Scientist: The target is a Pseudomonas baseplate assembly protein: MNTADLTRRLENLIRLGTIAQVDHANARCRVKSGGILTGWLPWIAERAGTDQAWHAPSVNEQCVLFSPSGEHTAGVVLIGLYSNAHPAPDASPTRHRRRYRDGAVIDYDTDSHTLLATLPAGGQITLTAPGGLTITGNVTINGQVVASGDVTAAGISLIEHLHSGVQPGPSATGKPQ

The starting minibinder is: MSEGERELEAMLAFIEQNEPRFVHAAEQLRAIAAGMKSRKGQREMEETAEALEDLIAEVRRRR

Predicted structure:
Amino acid sequence: MNTADLTRRLENLIRLGTIAQVDHANARCRVKSGGILTGWLPWIAERAGTDQAWHAPSVNEQCVLFSPSGEHTAGVVLIGLYSNAHPAPDASPTRHRRRYRDGAVIDYDTDSHTLLATLPAGGQITLTAPGGLTITGNVTINGQVVASGDVTAAGISLIEHLHSGVQPGPSATGKPQ
Amino acid sequence: MSEGERELEAMLAFIEQNEPRFVHAAEQLRAIAAGMKSRKGQREMEETAEALEDLIAEVRRRR
């Protein structure tokens, strides 16, 4: 296909733009492109079927406006495009990274087989798994552990273990060893 | 270089920089078209998807 054909494809159907406004409640945005400011248009999500993803665009984010028949009132907006103002968070062919505006990073790297979650100061992780959580491998904890129930290690209950060879008395034993 | 040619080159460079997202967009435009009730609307969305696919093909051809 030659340059003239491609230029014709562009002219009224596909335009570069930036996000001018976002309506989070209705999942719509307005796009600024040249002298044009669109009405409220849907954006293309990562997933929008029975599985859904929510990650709304930011004002001034680079986007592309698709305008069937050149109508800016019936368009669809492609978001999630890197730009010089908002460059990619990584250049790695093996790392899948999400970087958030507060500095949080969630990565998986197929070369090192490493999952990383790093949160900013005051960041929290909550895991709710009614069916339970299983960890295979060593665990290092730099901080406290608080369990509402028993902890069992190699069949020895923290709450119910006994010490042989002792008799009842008024004294307490020393700390565990 | 004409204004149209400059706009085309800018779009092609942008598509090259973001190719996986544009491939995804083409797939989504086709999916949107398939779900449309209006034959006119469906045809217009398919035309838009085809235009994008042609631009992606040009990026790949130049590589």

All structures and binding effects here are predictions, not measurements.

Binder Arg21 hydrogen-bonds to the backbone of target Ile79, while Asp54 touches target Met1 and forms a salt bridge with Arg9. Does alanine in place of both cost us any binding?

Colleague: Yes, predicted binding falls. Ala54 keeps target Met1, but Ala21 only grazes target Leu78. Both polar links vanish, and either could explain the loss.

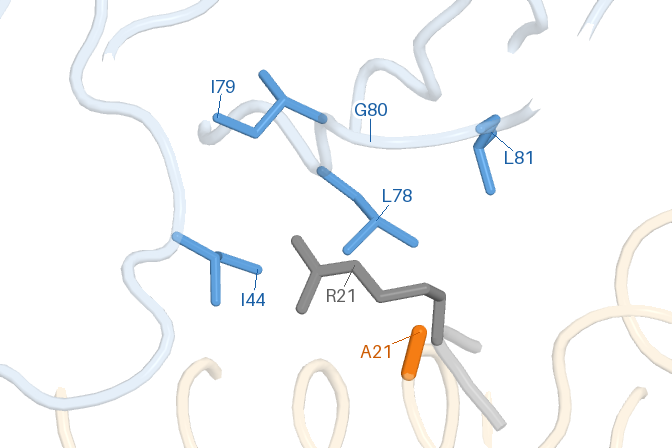
Alanine in place of Arg21 near target Leu78 and Ile79, with the old side chain gray, the new one orange and target residues blue. The close-ups each come from a single predicted structure, whose polar contacts are dashed; the text counts only contacts that most of the models share.

Scientist: Say we put tryptophan in place of both Asn18, which touches target Leu81 and bonds to Tyr82's backbone, and Ala25, which meets target Phe66 and Leu78. Gain, loss, or no real change?

Colleague: A large predicted loss, with no reliable bound structure. Tryptophan may overfill the space around Ala25, though either mutation could be responsible.

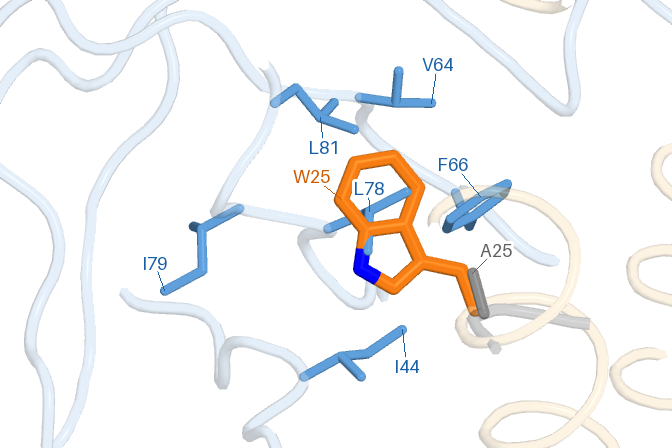
Tryptophan in place of Ala25, overlaid on the earlier pose near target Phe66 and Leu78.

Scientist: Binder Phe22 rests against target Val64, Leu78 and Leu81. With tryptophan there and leucine in place of Asn18, beside target Leu81 and Tyr82, which way would binding move?

Colleague: Sharply downward, the predictions say, and the binder's placement becomes uncertain. The larger ring may crowd that hydrophobic patch, but leucine's effect isn't separable.

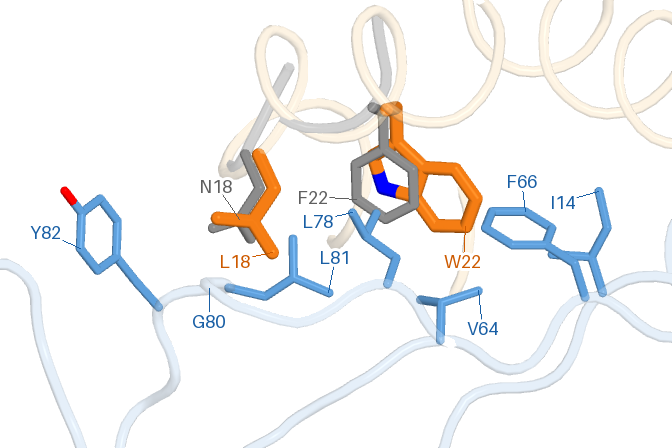
Tryptophan in place of Phe22 and leucine in place of Asn18, overlaid on the earlier pose near target Leu78, Leu81 and Tyr82.

Scientist: Does glutamate in place of Gly4, which just brushes target Thr7, cost anything?

Colleague: No cost; predicted binding holds. Glu4 leans on target Thr7 but approaches the negative Glu11, so repulsion may cancel the added packing. The starting design remains our reference.

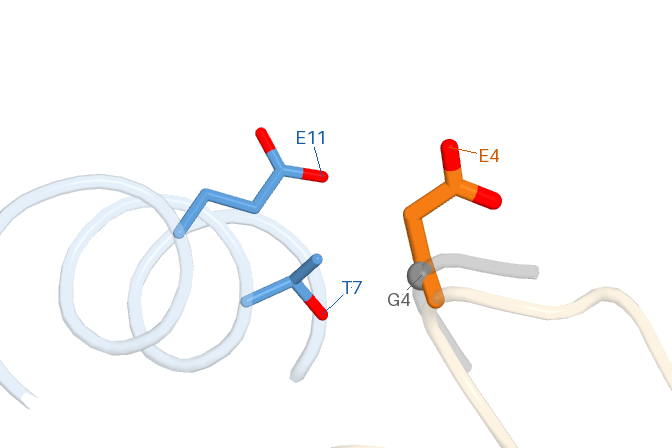
Glutamate in place of Gly4, near target Thr7 and Glu11.

Scientist: Take alanine in place of Phe14, which contacts target Leu16 and Gln62, and leucine in place of Ala51, which contacts target Arg9. Gain, loss, or neither?

Colleague: A predicted gain, and this mutant becomes the reference. Leu51, on the third helix, keeps target Arg9 and adds Leu10, Leu13 and Ile14, while Ala14 hardly reaches its old partners. Binder Asn18 also gains packing against target Tyr82, and binder Thr48 against target Ile14. The added hydrophobic coverage plausibly outweighs the lost ring.

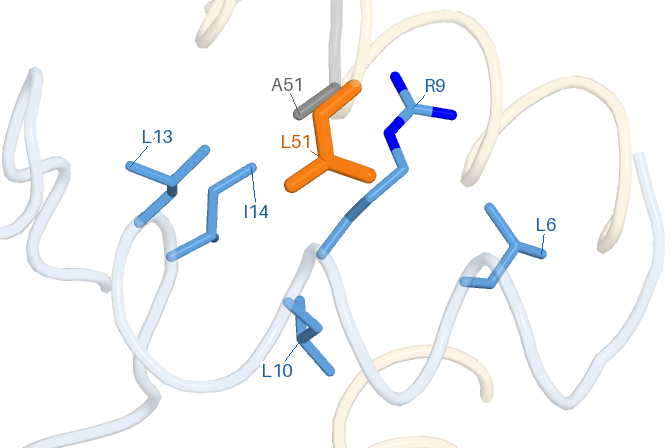
Leucine in place of Ala51, near target Arg9, Leu10, Leu13 and Ile14.

Scientist: Binder Met11 now touches target Leu10, Ile14, Arg15 and Leu16, and binder Asn18 holds target Leu81 and Tyr82. With isoleucine in place of Met11 and valine in place of Asn18, where does binding go?

Colleague: Upward, as modelled, so both carry forward. Ile11 keeps those partners except Leu10. Val18 touches target Tyr82 without the hydrogen bond, and binder Thr48 loses target Ile14. The contacts alone don't explain this gain.

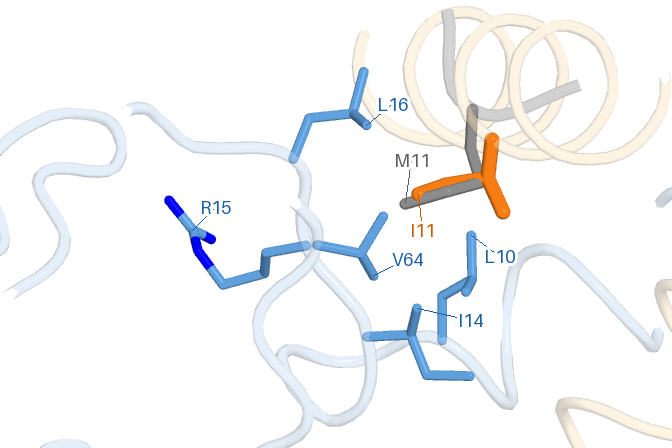
Isoleucine in place of Met11, near target Ile14, Arg15 and Leu16.

Scientist: Binder Glu5 and Glu7 skim target Thr7 and Leu10, respectively. Is there a cost to threonine in place of Glu5 with phenylalanine in place of Glu7?

Colleague: Yes, a large predicted one. Thr5 still skims its partner, while Phe7 settles against target Leu10, Ile14 and Arg15, and binder Ile11 loses Ile14. The ring may compete with existing packing, or removing the negative charges may matter.

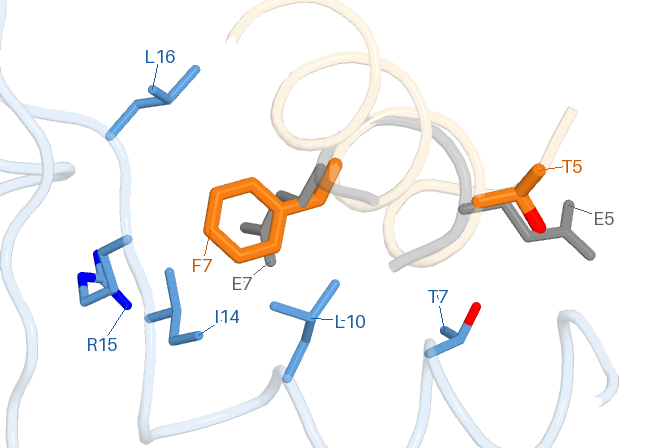
Phenylalanine in place of Glu7 and threonine in place of Glu5, near target Thr7, Leu10 and Ile14.

Scientist: Say we put isoleucine in place of Gln17, which touches target Tyr82, and valine in place of Leu55, which touches target Leu6. Gain, loss, or no change?

Colleague: A heavy computed loss, with no trustworthy pose. Valine may be too short to reach target Leu6, but losing the glutamine could matter as much.

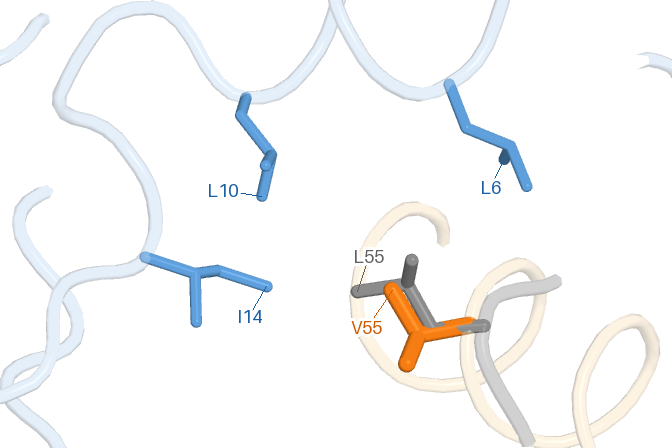
Valine in place of Leu55, overlaid on the earlier pose near target Leu6 and Leu10.

Scientist: Binder Leu8 lies against target Thr3, Leu6 and Leu10. If the reference acquires valine there, which way does binding move?

Colleague: Downward, in the prediction. Val8 touches target Leu6 and Thr7 but loses Thr3 and Leu10, suggesting that leucine's length helps span this target helix.

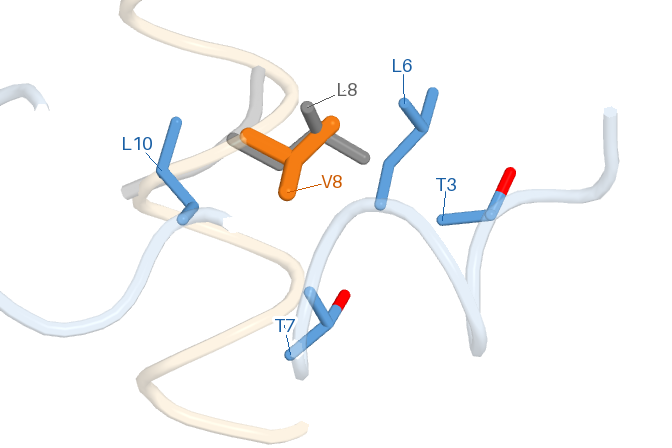
Valine in place of Leu8, near target Thr3, Leu6, Thr7 and Leu10.

Scientist: Does lysine in place of Glu44, which touches and hydrogen-bonds to target Ser69, cost us anything?

Colleague: No, expected binding holds, and the reference stays. Lys44 meets target Pro68 instead, and binder Glu47 loses target Leu13. The hydrogen bond seems dispensable.

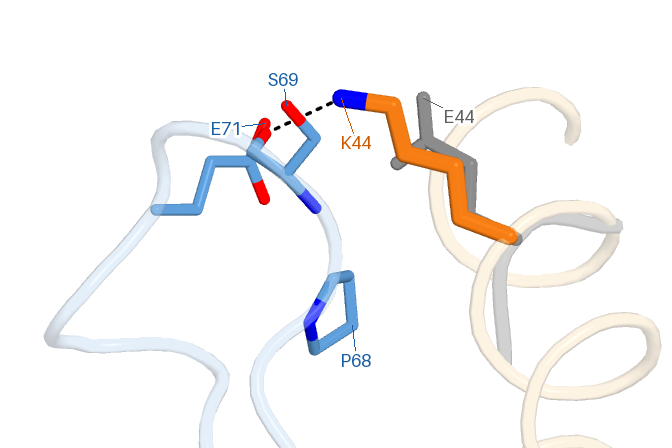
Lysine in place of Glu44, near target Pro68 and Ser69.

Scientist: Consider valine in place of Thr48, which sits against target Phe66. Gain, loss, or neither?

Colleague: A predicted gain, making this the reference. Val48 keeps target Phe66 and adds Ile14. Swapping a hydroxyl for a methyl preserves the shape and probably suits these nonpolar neighbours better.

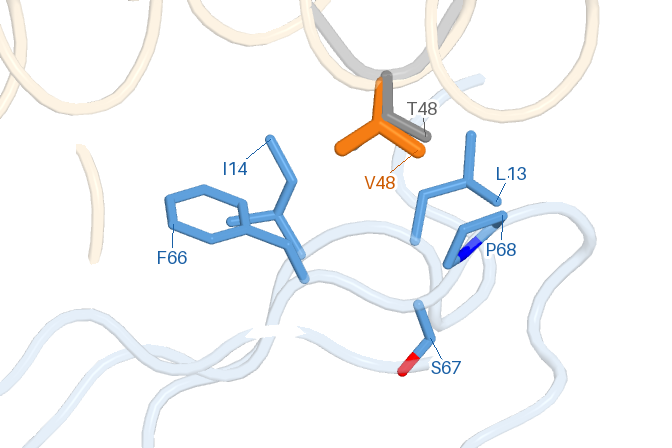
Valine in place of Thr48, near target Ile14 and Phe66.

Scientist: With valine in place of Ala10, which grazes target Leu16, and phenylalanine in place of Leu52, which contacts target Phe66, where would binding go?

Colleague: Far downward, by prediction, and no dependable pose emerges. The new ring may crowd target Phe66, though valine could contribute.

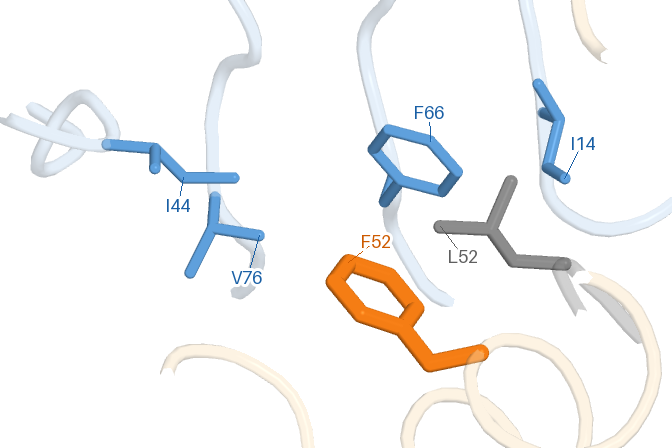
Phenylalanine in place of Leu52, near target Phe66 and Val76.

Scientist: Binder Phe22 covers target Val64, Leu78 and Leu81, and binder Glu47 touches target Leu13. Does serine in place of Phe22 with valine in place of Glu47 cost anything?

Colleague: No, modelled binding holds; we keep the reference. Ser22 only brushes target Leu78, and Val47 target Leu13. However, binder Ala14 and Gln17 now reach target Leu81, and Gln17 bonds to the backbone of target Tyr82, which may compensate.

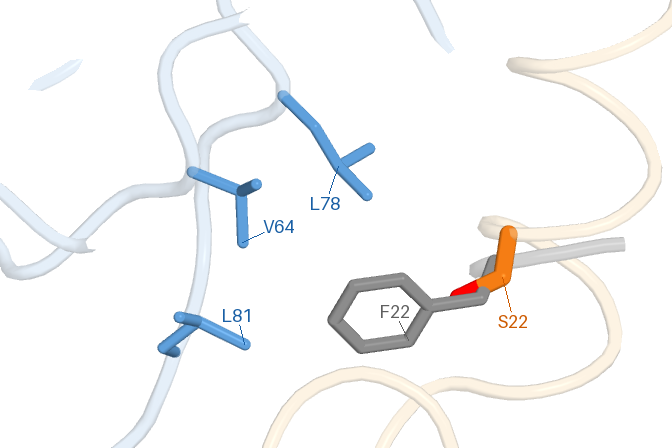
Serine in place of Phe22, near target Val64, Leu78 and Leu81.

Scientist: Say we put leucine in place of Ile11, currently against target Leu10 and Leu16. Gain, loss, or no real change?

Colleague: No real change is predicted, so isoleucine stays. Leu11 keeps both contacts and adds target Ile14. Either aliphatic shape apparently fits.

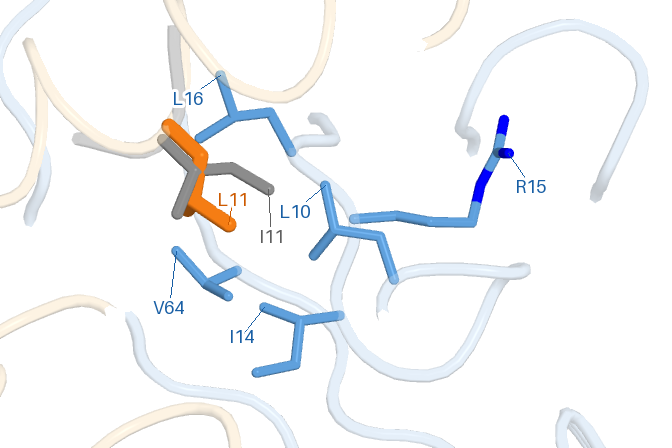
Leucine in place of Ile11, near target Leu10, Ile14 and Leu16.

Scientist: Suppose tyrosine in place of Phe22, on that same hydrophobic patch, and arginine in place of Glu47, beside target Leu13. Which direction?

Colleague: Downward, as computed. Tyr22 keeps target Val64 and Leu78 but loses Leu81, Arg47 finds no stable partner, and binder Ile11 loses target Leu10. Binder Ala14 gains target Leu81 and binder Gln17 bonds to target Tyr82's backbone, apparently without making up the difference. The hydroxyl or the charge reversal could be responsible.

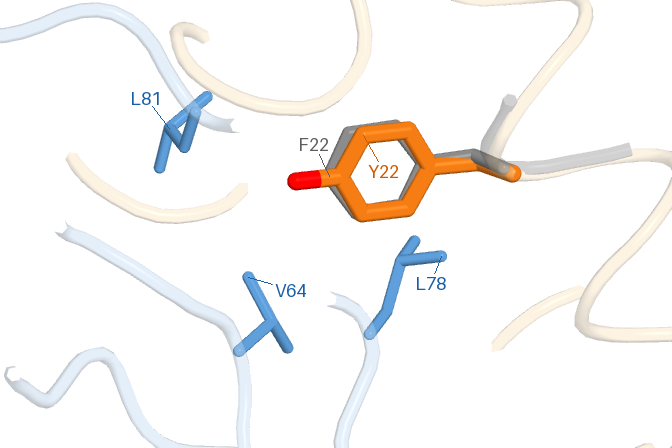
Tyrosine in place of Phe22, near target Val64, Leu78 and Leu81.

Scientist: Does tryptophan in place of Arg21, the partner of target Ile79's backbone, cost us binding?

Colleague: Yes, predicted binding drops steeply, leaving the pose uncertain. The earlier mutant with alanine here also fared worse, which suggests arginine's hydrogen bond matters.

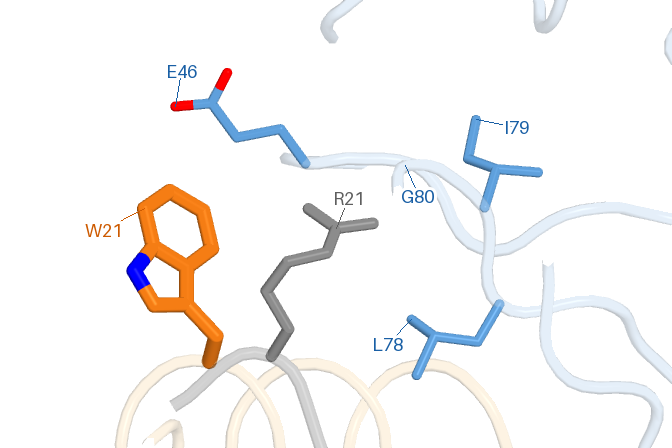
Tryptophan in place of Arg21, near target Glu46, Leu78 and Ile79.

Scientist: Take glutamate in place of Met45, which touches target Pro68, and lysine in place of Glu58, which touches target Leu6. Gain, loss, or neither?

Colleague: A large predicted loss, without a credible bound arrangement. Burying a charge against the target's proline could be costly, though the lysine may share the blame.

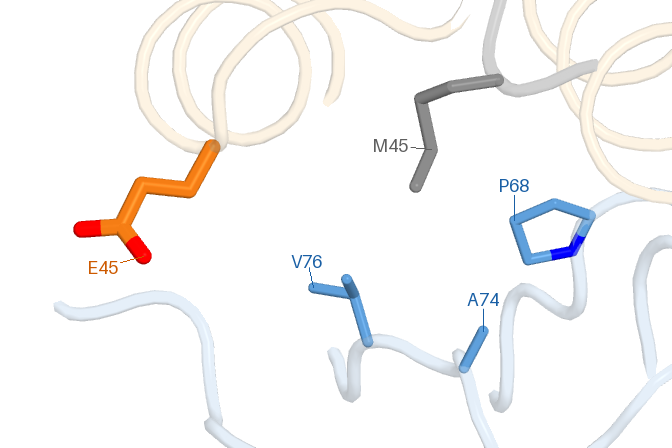
Glutamate in place of Met45, near target Pro68, Ala74 and Val76.

Scientist: Which design comes out best?

Colleague: The one carrying Ile11, Ala14, Val18, Val48 and Leu51. It has a confidently modelled interface and is predicted to bind far better than the start: MSEGERELEAILAAIEQVEPRFVHAAEQLRAIAAGMKSRKGQREMEEVAELLEDLIAEVRRRR

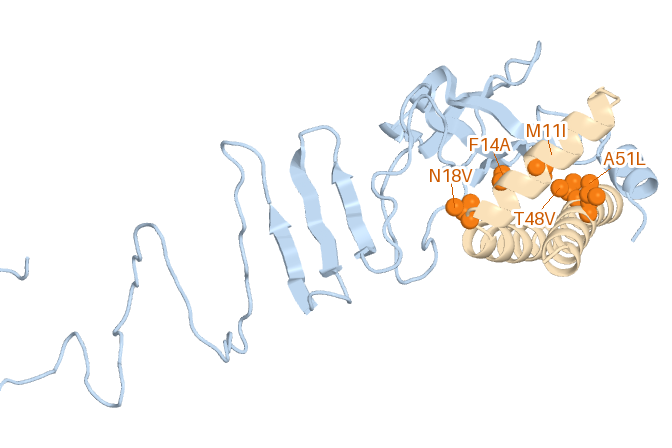
The final complex, target pale blue and binder pale orange, with side chains changed from the start as orange spheres.

Scientist: So what does this target want from a binder?

Colleague: The predictions favor medium-sized aliphatic side chains against target Leu6, Leu10, Leu13, Ile14, Leu16 and Phe66. On the binder, that means leucine at 8, valine at 48 and isoleucine or leucine at 11, each supported by a single mutation. Leucine at 51 also looks useful, though it arrives in a pair. They favor keeping Arg21 for its bond to the target backbone and, on less direct evidence, Ala25, Met45, Leu52, Leu55 and the salt-bridging Asp54.

Binder positions 4 and 44 appear tolerant, and 22 accepts serine in one pairing. The predictions argue against shortening Leu8 or putting tryptophan at 21. Paired mutations also warn, less certainly, against aromatic rings at 7, 25 and 52, anything larger than phenylalanine at 22, and a negative charge at 45.